Q: The target is a GIY-YIG nuclease family protein: MKSTAQDTNINPSKYHFVYILQCRDGSFYTGYAVNIEHRLREHQRGRGSKYVRSRLPVKLVYYEVYTSKESAMSREAEIKKMPRKKKEELIKNSGVRSQNSE

The starting antibody Fv, numbered sequentially along each chain, is: VH: EVQLVQSGAEVKKPGESLKISCKGSGYNLNHDFIGWVRQMPGKGLEWMGYILIPYSDTRYSEKFKVQVTISADKSISTAYLQWSSLKASDTAMYYCARIMLFLGLNDDADVWGQGTLVTVSS VL: DIVMTQTPLSLSVTPGQPASISCRSSQSLVDSYGDTLLHWYLQKPGQSPQLLIYEVSNRFSGVPDRFSGSGSGTDFTLKISRVEAEDVGVYYCMQSLQGPITFGQGTKVEIK

Predicted complex (target, then binder):
Amino acid sequence: MKSTAQDTNINPSKYHFVYILQCRDGSFYTGYAVNIEHRLREHQRGRGSKYVRSRLPVKLVYYEVYTSKESAMSREAEIKKMPRKKKEELIKNSGVRSQNSE
Amino acid sequence: EVQLVQSGAEVKKPGESLKISCKGSGYNLNHDFIGWVRQMPGKGLEWMGYILIPYSDTRYSEKFKVQVTISADKSISTAYLQWSSLKASDTAMYYCARIMLFLGLNDDADVWGQGTLVTVSS
Amino acid sequence: DIVMTQTPLSLSVTPGQPASISCRSSQSLVDSYGDTLLHWYLQKPGQSPQLLIYEVSNRFSGVPDRFSGSGSGTDFTLKISRVEAEDVGVYYCMQSLQGPITFGQGTKVEIK
């Protein structure tokens, strides 16, 4: 009603995203966004982070959705601190395999 | 690999209740949005609404807001579409679909269930 | 609601010949970032819909290059340069700019 027009069927201002990109060199980039579609387009166009810009093209390999900014930012920090092997486990368990891997 | 598997076809009478399901396979729905799409016989696609499964956070198209309930059980990675009292006009194919933000960065962004045919007739 | 209008609603094409489908929206589909949120789906006989083109002109992963999209603002076109037997089905444009998501009526493509 009073909100600006939604950019998608999902209300971006309500949701907070933490995501992992796999860069051309195989490295991982962890980010946070409210409008993840727009943020990812900015990365692809070379207007995102300097890290990603020098390592295009990129692929979205993982994401999580939160209903609070605090929870999403806390998780982003947690994922950023993970060693690569843990990030790989997180990515693997979210995509190809059954839930809980068990 | 990544799939949404829907419950089987249903033949019902007007006034009966119904709950159909959409189960994720090959991936974890913990941070996933699942949408529902109706296709009436010989007609096009209509977006009904969605749910963010971990939080049971739902949003409906105005047309469907009071006609159906969208819900989920995250412990079994399953979303549901349900009617408390079916009408003949509810006869349609119902699809669930993973709502990815339609990004070229994710090959798994476009995942749909196989559809559930619901026939309501006396 | 944003109304999406497709023309034609039905199209019979000789194999190997081009096909063109138009979609018109009741208002601009350009978002506040300058991106245009118009997409194309194909529903083959007996199958679920599948994404072909996102954001006007980008082919989704695995979509053959004979499919192309173009347009701006409110007028959009999907083209198939050489229609093949596996291209038979109903094509839908869809907007995701504003809730609720809305689809065009569909264009049925048949082989003659």
């Amino acid at each position: 009603m009073k909100s600006t027009a939604q950019d998608t069927n999902i209300n971006p201002s309500k949701y907070h995203f933490v995501y992992i990109l796999q860069c051309r060199d195989g490295s991982f980039y962890t980010g946070y966004a409210v409008n993840i579609e727009h943020r990812l387009r900015e990365h692809q166009r070379g207007r995102g982070s300097k890290y990603v810009r020098s390592r295009l093209p990129v692929k979205l390999v993982y994401y999580e959705v939160y209903t609070s900014k605090e929870s999403a930012m806390s998780r982003e920090a947690e994922i950023k601190k993970m060693p690569r092997k843990k990030k790989e486990e997180l990515i693997k368990n979210s995509g190809v395999r059954s839930q809980n891997s068990e | 690999e990544v799939q949404l598997v829907q419950s089987g076809a249903e033949v019902k009478k007007p006034g009966e209740s119904l709950k159909i399901s959409c189960k994720g396979s090959g991936y974890n729905l913990n941070h996933d949005f699942i949408g529902w799409v109706r296709q009436m016989p010989g007609k096009g696609l209509e977006w009904m609404g969605y749910i963010l499964i971990p939080y049971s956070d739902t949003r409906y198209s105005e047309k469907f807001k009071v006609q159906v309930t969208i819900s989920a059980d995250k412990s079994i990675s399953t979303a549901y579409l349900q009617w408390s009292s079916l009408k003949a006009s509810d006869t349609a194919m119902y699809y669930c679909a993973r709502i990815m933000l339609f990004l070229g960065l994710n090959d798994d962004a476009d995942v749909w269930g196989q559809g559930t045919l619901v026939t309501v007739s006396s | 609601d944003i109304v999406m209008t497709q023309t034609p609603l039905s199209l019979s094409v000789t194999p190997g010949q081009p096909a063109s489908i138009s979609c018109r929206s009741s208002q601009s589909l350009v978002d506040s970032y300058g991106d245009t949120l118009l997409h194309w789906y194909l529903q083959k006989p007996g199958q679920s819909p599948q994404l072909l083109i996102y954001e006007v002109s980008n082919r989704f992963s695995g979509v053959p290059d004979r499919f192309s999209g173009s347009g701006s603002g409110t007028d959009f076109t999907l083209k198939i340069s050489r229609v093949e037997a596996e291209d038979v089905g109903v094509y839908y444009c869809m907007q995701s700019l504003q809730g609720p998501i809305t689809f065009g009526q569909g264009t049925k493509v048949e082989i003659k």

A: Every structure and binding outcome here is predicted by computation rather than measured.

Q: Heavy-chain Phe33 rests against target Ile10 and Tyr15. Does Phe33→Trp bind more tightly or more loosely than the starting baseline?

A: Neither; it is predicted to bind about as well, so Phe33 stays. The pose shifts and the larger ring also reaches target Phe17 and Val65, without evident benefit.

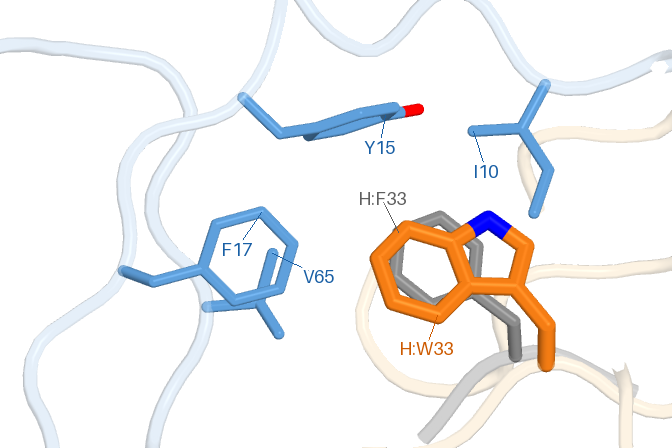
Heavy-chain Phe33→Trp, with the old side chain gray, the new one orange, and target Ile10, Tyr15, Phe17 and Val65 blue. Here and below, any dashes link polar atoms that lie close in one sampled model; the text counts only contacts that most of the models share.

Q: Heavy-chain Leu103 only grazes target Glu37. Would you expect Leu103→Lys to loosen the hold?

A: No, the modelled hold is unchanged. Lysine finds no lasting partner, despite the nearby acid. Elsewhere, heavy-chain Asn106 gains a hydrogen bond to the backbone of target Leu60.

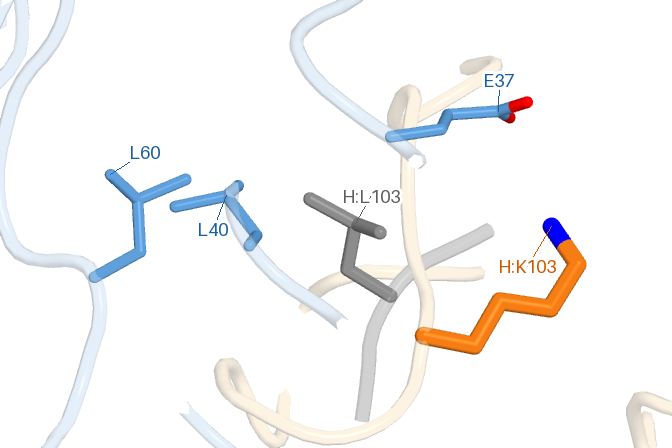
Heavy-chain Leu103→Lys with target Glu37, Leu40 and Leu60.

Q: Heavy-chain His31 lies against target Glu64. Which way does affinity move with His31→Asn?

A: Predicted affinity stays put. Asparagine hydrogen-bonds with target Tyr63 in a shifted pose, while heavy-chain Tyr50 loses contact with target Ile10. The gains and losses may cancel.

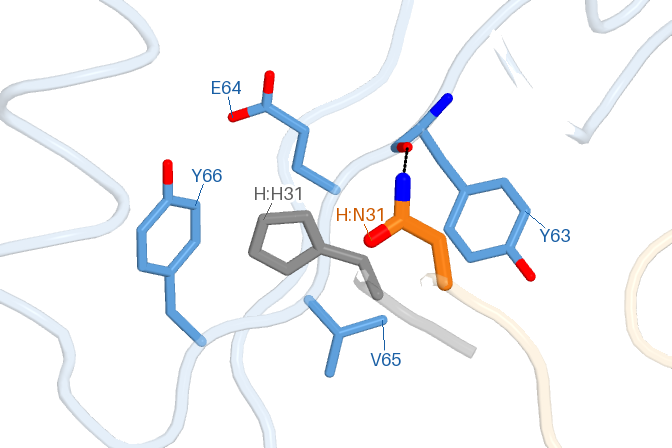
Heavy-chain His31→Asn with target Tyr63, Glu64, Val65 and Tyr66.

Q: Heavy-chain Asp32, in CDR-H1, hydrogen-bonds to target Tyr63. Does Asp32→Ala weaken or strengthen binding?

A: It strengthens predicted binding and joins the baseline. Alanine only brushes target Tyr63, but the pose shifts and heavy-chain His31 settles against that tyrosine, while heavy-chain Leu105 loses its packing against target Leu60. Stripping water from the aspartate may have cost more than its hydrogen bond repaid.

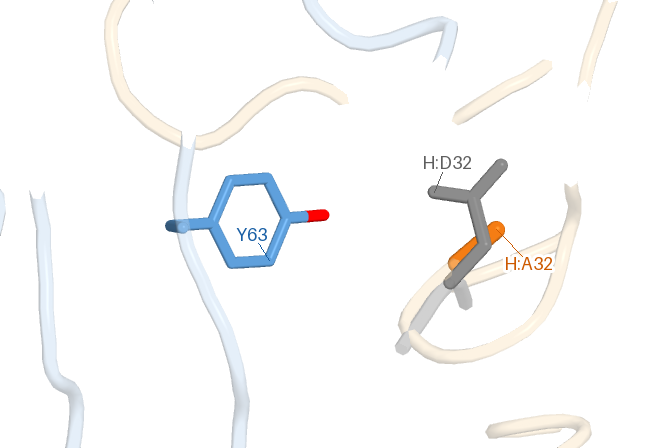
Heavy-chain Asp32→Ala with target Tyr63.

Q: In this baseline, light-chain Ile101 has no stable target contact. Would Ile101→Tyr count as affinity maturation?

A: No, computed affinity stays flat. Tyrosine just skims target Ile10, probably too lightly to matter, and light-chain Asp31 loses its salt bridge to target Arg41.

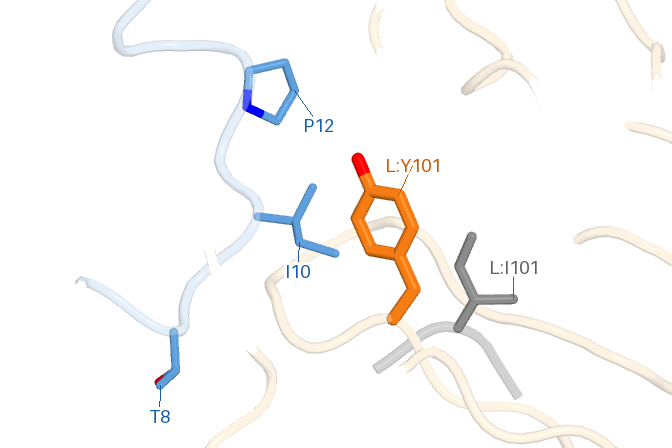
Light-chain Ile101→Tyr with target Thr8, Ile10 and Pro12.

Q: Heavy-chain Arg59 sits near another positive charge, target Lys14. Can Arg59→Tyr out-bind the baseline?

A: No, the prediction is a tie. Tyrosine removes the like-charge pairing but makes no consistent contact, and heavy-chain Asp57 stops leaning on target Tyr15, perhaps offsetting any relief.

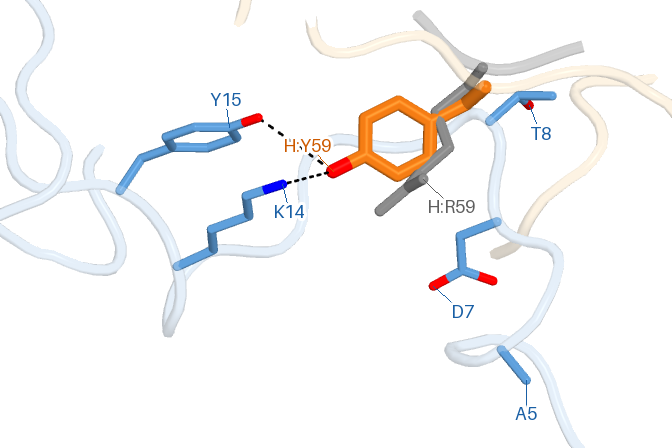
Heavy-chain Arg59→Tyr with target Asp7, Thr8, Lys14 and Tyr15.

Q: Heavy-chain Leu105, in CDR-H3, touches target Leu40, Gln44 and Val58 and shares a backbone hydrogen bond with target Leu60. Is binding tighter or looser with Leu105→Phe?

A: It is predicted to be much the same. Phenylalanine keeps all those contacts except Val58, and heavy-chain Asn28 gains a hydrogen bond to the backbone of target Asn93. Either hydrophobic side chain seems to suit this site.

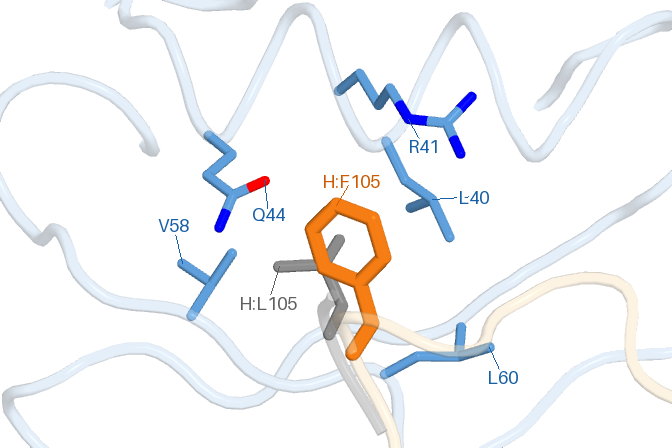
Heavy-chain Leu105→Phe with target Leu40, Gln44, Val58 and Leu60.

Q: Heavy-chain Leu52, in CDR-H2, presses against target Tyr15. Would Leu52→Asp loosen the hold?

A: Yes, the predicted hold is far looser, so leucine stays. No reliable pose emerges, leaving the new contacts unknown. A plausible reason is that aspartate removes nonpolar packing and puts a water-loving charge against an aromatic ring.

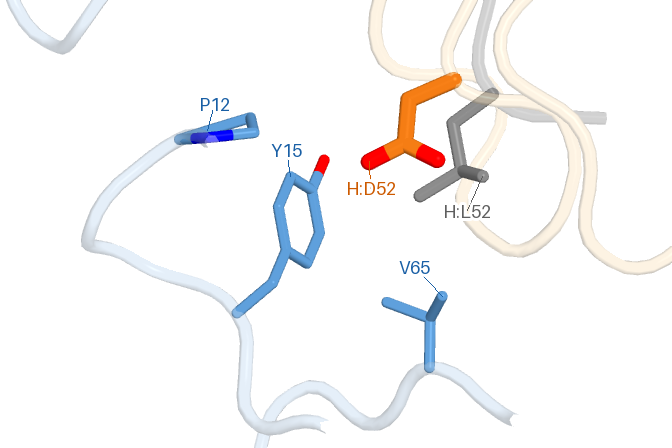
Heavy-chain Leu52→Asp, laid onto the baseline's pose, with target Pro12, Tyr15 and Val65.

Q: Light-chain Asp35 lies against target Arg41 and forms salt bridges with it and target Arg45. Where does Asp35→Glu take affinity?

A: Essentially nowhere, by prediction. The longer acid still touches Arg41 but bridges only to Arg45. Light-chain Asp31 also loses its bridge to Arg41, and light-chain Glu55 its packing there, so this charged patch appears to tolerate some rearrangement.

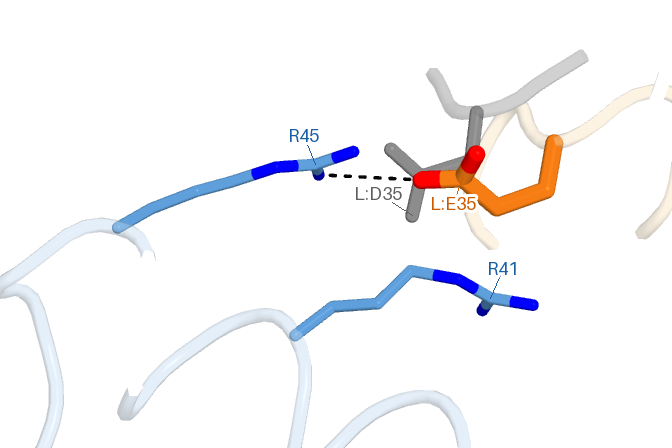
Light-chain Asp35→Glu with target Arg41 and Arg45.

Q: Heavy-chain Asn106 hydrogen-bonds to the backbone of target Val96. Does Asn106→Trp weaken or strengthen binding?

A: Neither; modelled binding is steady. Tryptophan spreads over target Leu60, Tyr63, Ser94 and Gly95. However, the pose shifts, and heavy-chain Leu101, Phe102 and Leu105 lose target Glu37, Leu40 and Val58, respectively. The ring seems to gain contact at its neighbours' expense.

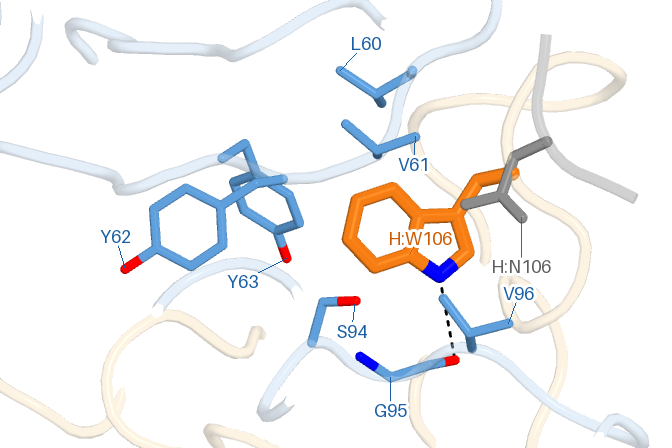
Heavy-chain Asn106→Trp with target Leu60, Tyr63, Ser94, Gly95 and Val96.

Q: This round returns to heavy-chain Leu52, against target Tyr15. Is Leu52→Tyr an affinity-maturing replacement?

A: No, it erodes predicted affinity and is dropped. Tyrosine leaves Tyr15 to touch target Val65 and hydrogen-bond to its backbone. Heavy-chain Leu101 gains target Tyr63, but heavy-chain His31 and Phe102 lose their packing against target Val65 and Ile36, respectively. Together with the aspartate result, this suggests a site suited to a medium-sized nonpolar side chain.

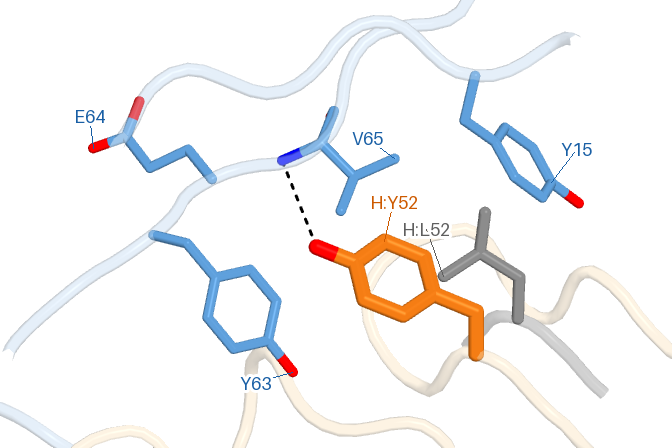
Heavy-chain Leu52→Tyr with target Tyr15, Tyr63, Glu64 and Val65.

Q: Light-chain Gly99, in CDR-L3, makes no lasting target contact. Can Gly99→Trp out-bind the baseline?

A: Yes, it is predicted to, and it is carried forward. Tryptophan rests on target Asn9. Heavy-chain Arg59 and Asn106 gain hydrogen bonds to the target backbone at Asn9 and Leu60, respectively, and Asn106 also packs against target Val96, though heavy-chain His31 no longer packs against target Tyr63. The ring may help anchor a target loop that glycine could not reach.

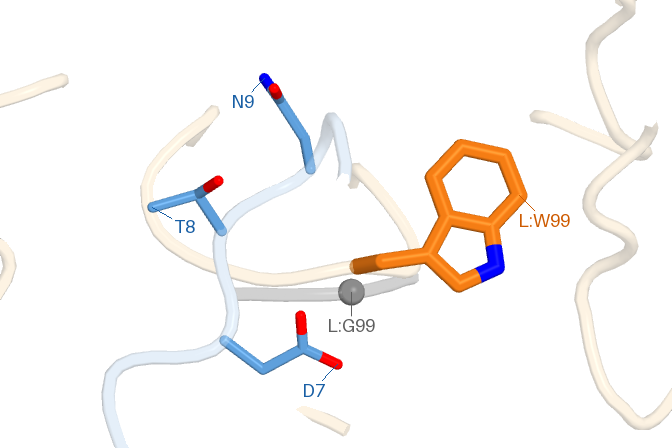
Light-chain Gly99→Trp with target Asp7, Thr8 and Asn9.

Q: Heavy-chain Pro54, in CDR-H2, has no consistent target partner. Does Pro54→Lys bind more tightly or more loosely?

A: Far more tightly in the prediction, making it the new baseline. Lysine hydrogen-bonds to the backbone of target Val65, while heavy-chain Tyr55 gives up its bond and packing there. Heavy-chain Leu101 gains target Tyr63, and both heavy-chain Phe102 and light-chain Tyr54 engage target Gln44. Lysine forms no salt bridge, so the benefit may come from its hydrogen bond, from freeing the loop of proline's constraint, or both.

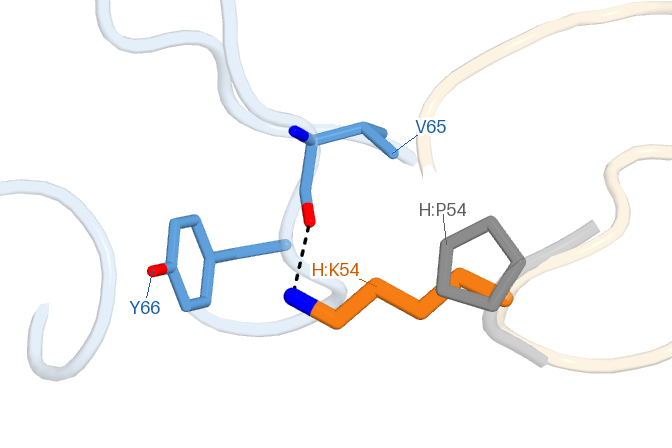
Heavy-chain Pro54→Lys with target Val65 and Tyr66.

Q: Heavy-chain Ile99 only brushes target Asn9. Would you expect Ile99→Pro to loosen the hold?

A: Yes, the computed hold loosens, so isoleucine stays. Proline has no stable target contact. Heavy-chain Arg98 gains target Val96, but heavy-chain Tyr50 loses target Ile10, and heavy-chain Leu101 loses target Phe17 and Ile36. Proline probably distorts CDR-H3, displacing residues that do the packing.

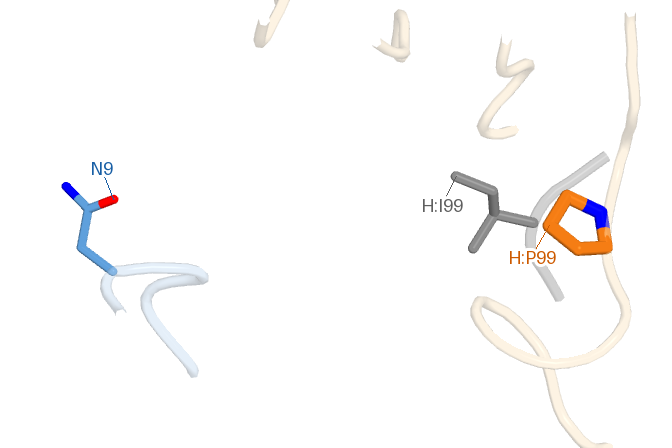
Heavy-chain Ile99→Pro with target Asn9.

Q: Light-chain Ser96 grazes target Asn9. Which direction does affinity move with Ser96→Asn?

A: Expected affinity stays level, and serine is kept. Asparagine touches Asn9 just as lightly. Heavy-chain Ile99 gains target Ile10 while heavy-chain Tyr50 loses its hydrogen bond to the Asn9 backbone, apparently an even trade.

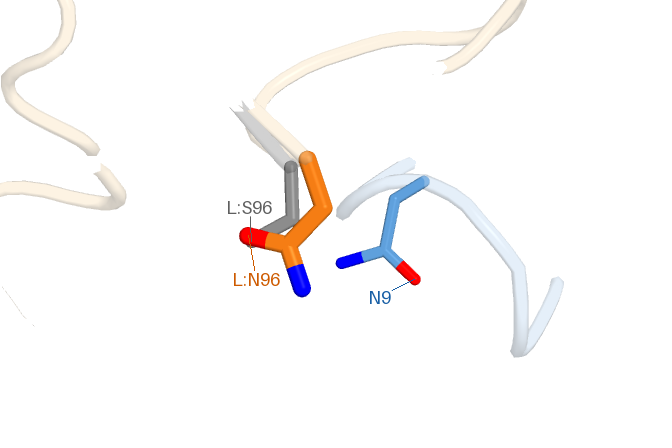
Light-chain Ser96→Asn with target Asn9.

Q: Which design comes out best overall?

A: The one with heavy-chain Asp32→Ala/Pro54→Lys and light-chain Gly99→Trp. It is predicted to bind far better than the start, with a confidently modelled interface in which light-chain Trp99 now shares a backbone hydrogen bond with target Asp7. Its sequence is: VH: EVQLVQSGAEVKKPGESLKISCKGSGYNLNHAFIGWVRQMPGKGLEWMGYILIKYSDTRYSEKFKVQVTISADKSISTAYLQWSSLKASDTAMYYCARIMLFLGLNDDADVWGQGTLVTVSS VL: DIVMTQTPLSLSVTPGQPASISCRSSQSLVDSYGDTLLHWYLQKPGQSPQLLIYEVSNRFSGVPDRFSGSGSGTDFTLKISRVEAEDVGVYYCMQSLQWPITFGQGTKVEIK

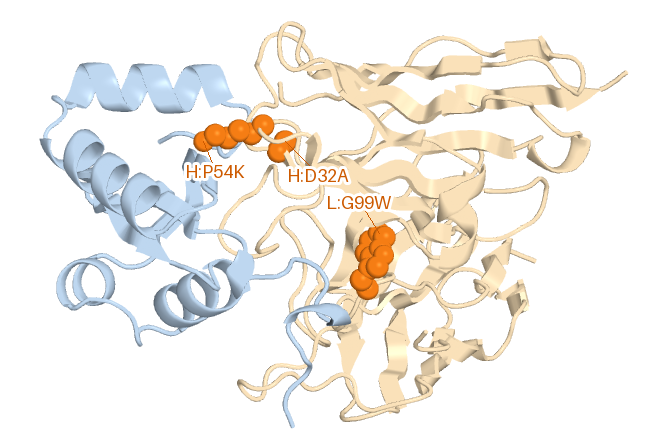
The whole final complex, with the target pale blue, the binder pale orange, and side chains that differ from the start as orange spheres.

Q: What does this target want from a binder?

A: The predictions favor a hydrophobic centre. Heavy-chain Phe33, Tyr50 and Leu52 cover the target patch of Ile10, Tyr15, Phe17 and Val65, while heavy-chain Leu101, Phe102 and Leu105 line the target helix from Ile36 to Gln44. Around these, they favor acids facing basic residues: light-chain Asp31, Asp35 and Glu55 at target Arg41, and heavy-chain Asp57 and Asp107 at target Lys14 and Lys59, respectively.

Among the replacements tried, they prefer small, uncharged alanine at heavy-chain 32, flexible, hydrogen-bonding lysine at heavy-chain 54, and bulky tryptophan at light-chain 99. Larger rings at heavy-chain 33, 105 and 106 bring no predicted gain. The predictions argue against aspartate or tyrosine in place of heavy-chain Leu52, and against proline at heavy-chain 99, where a residue with little contact of its own appears to support its neighbours.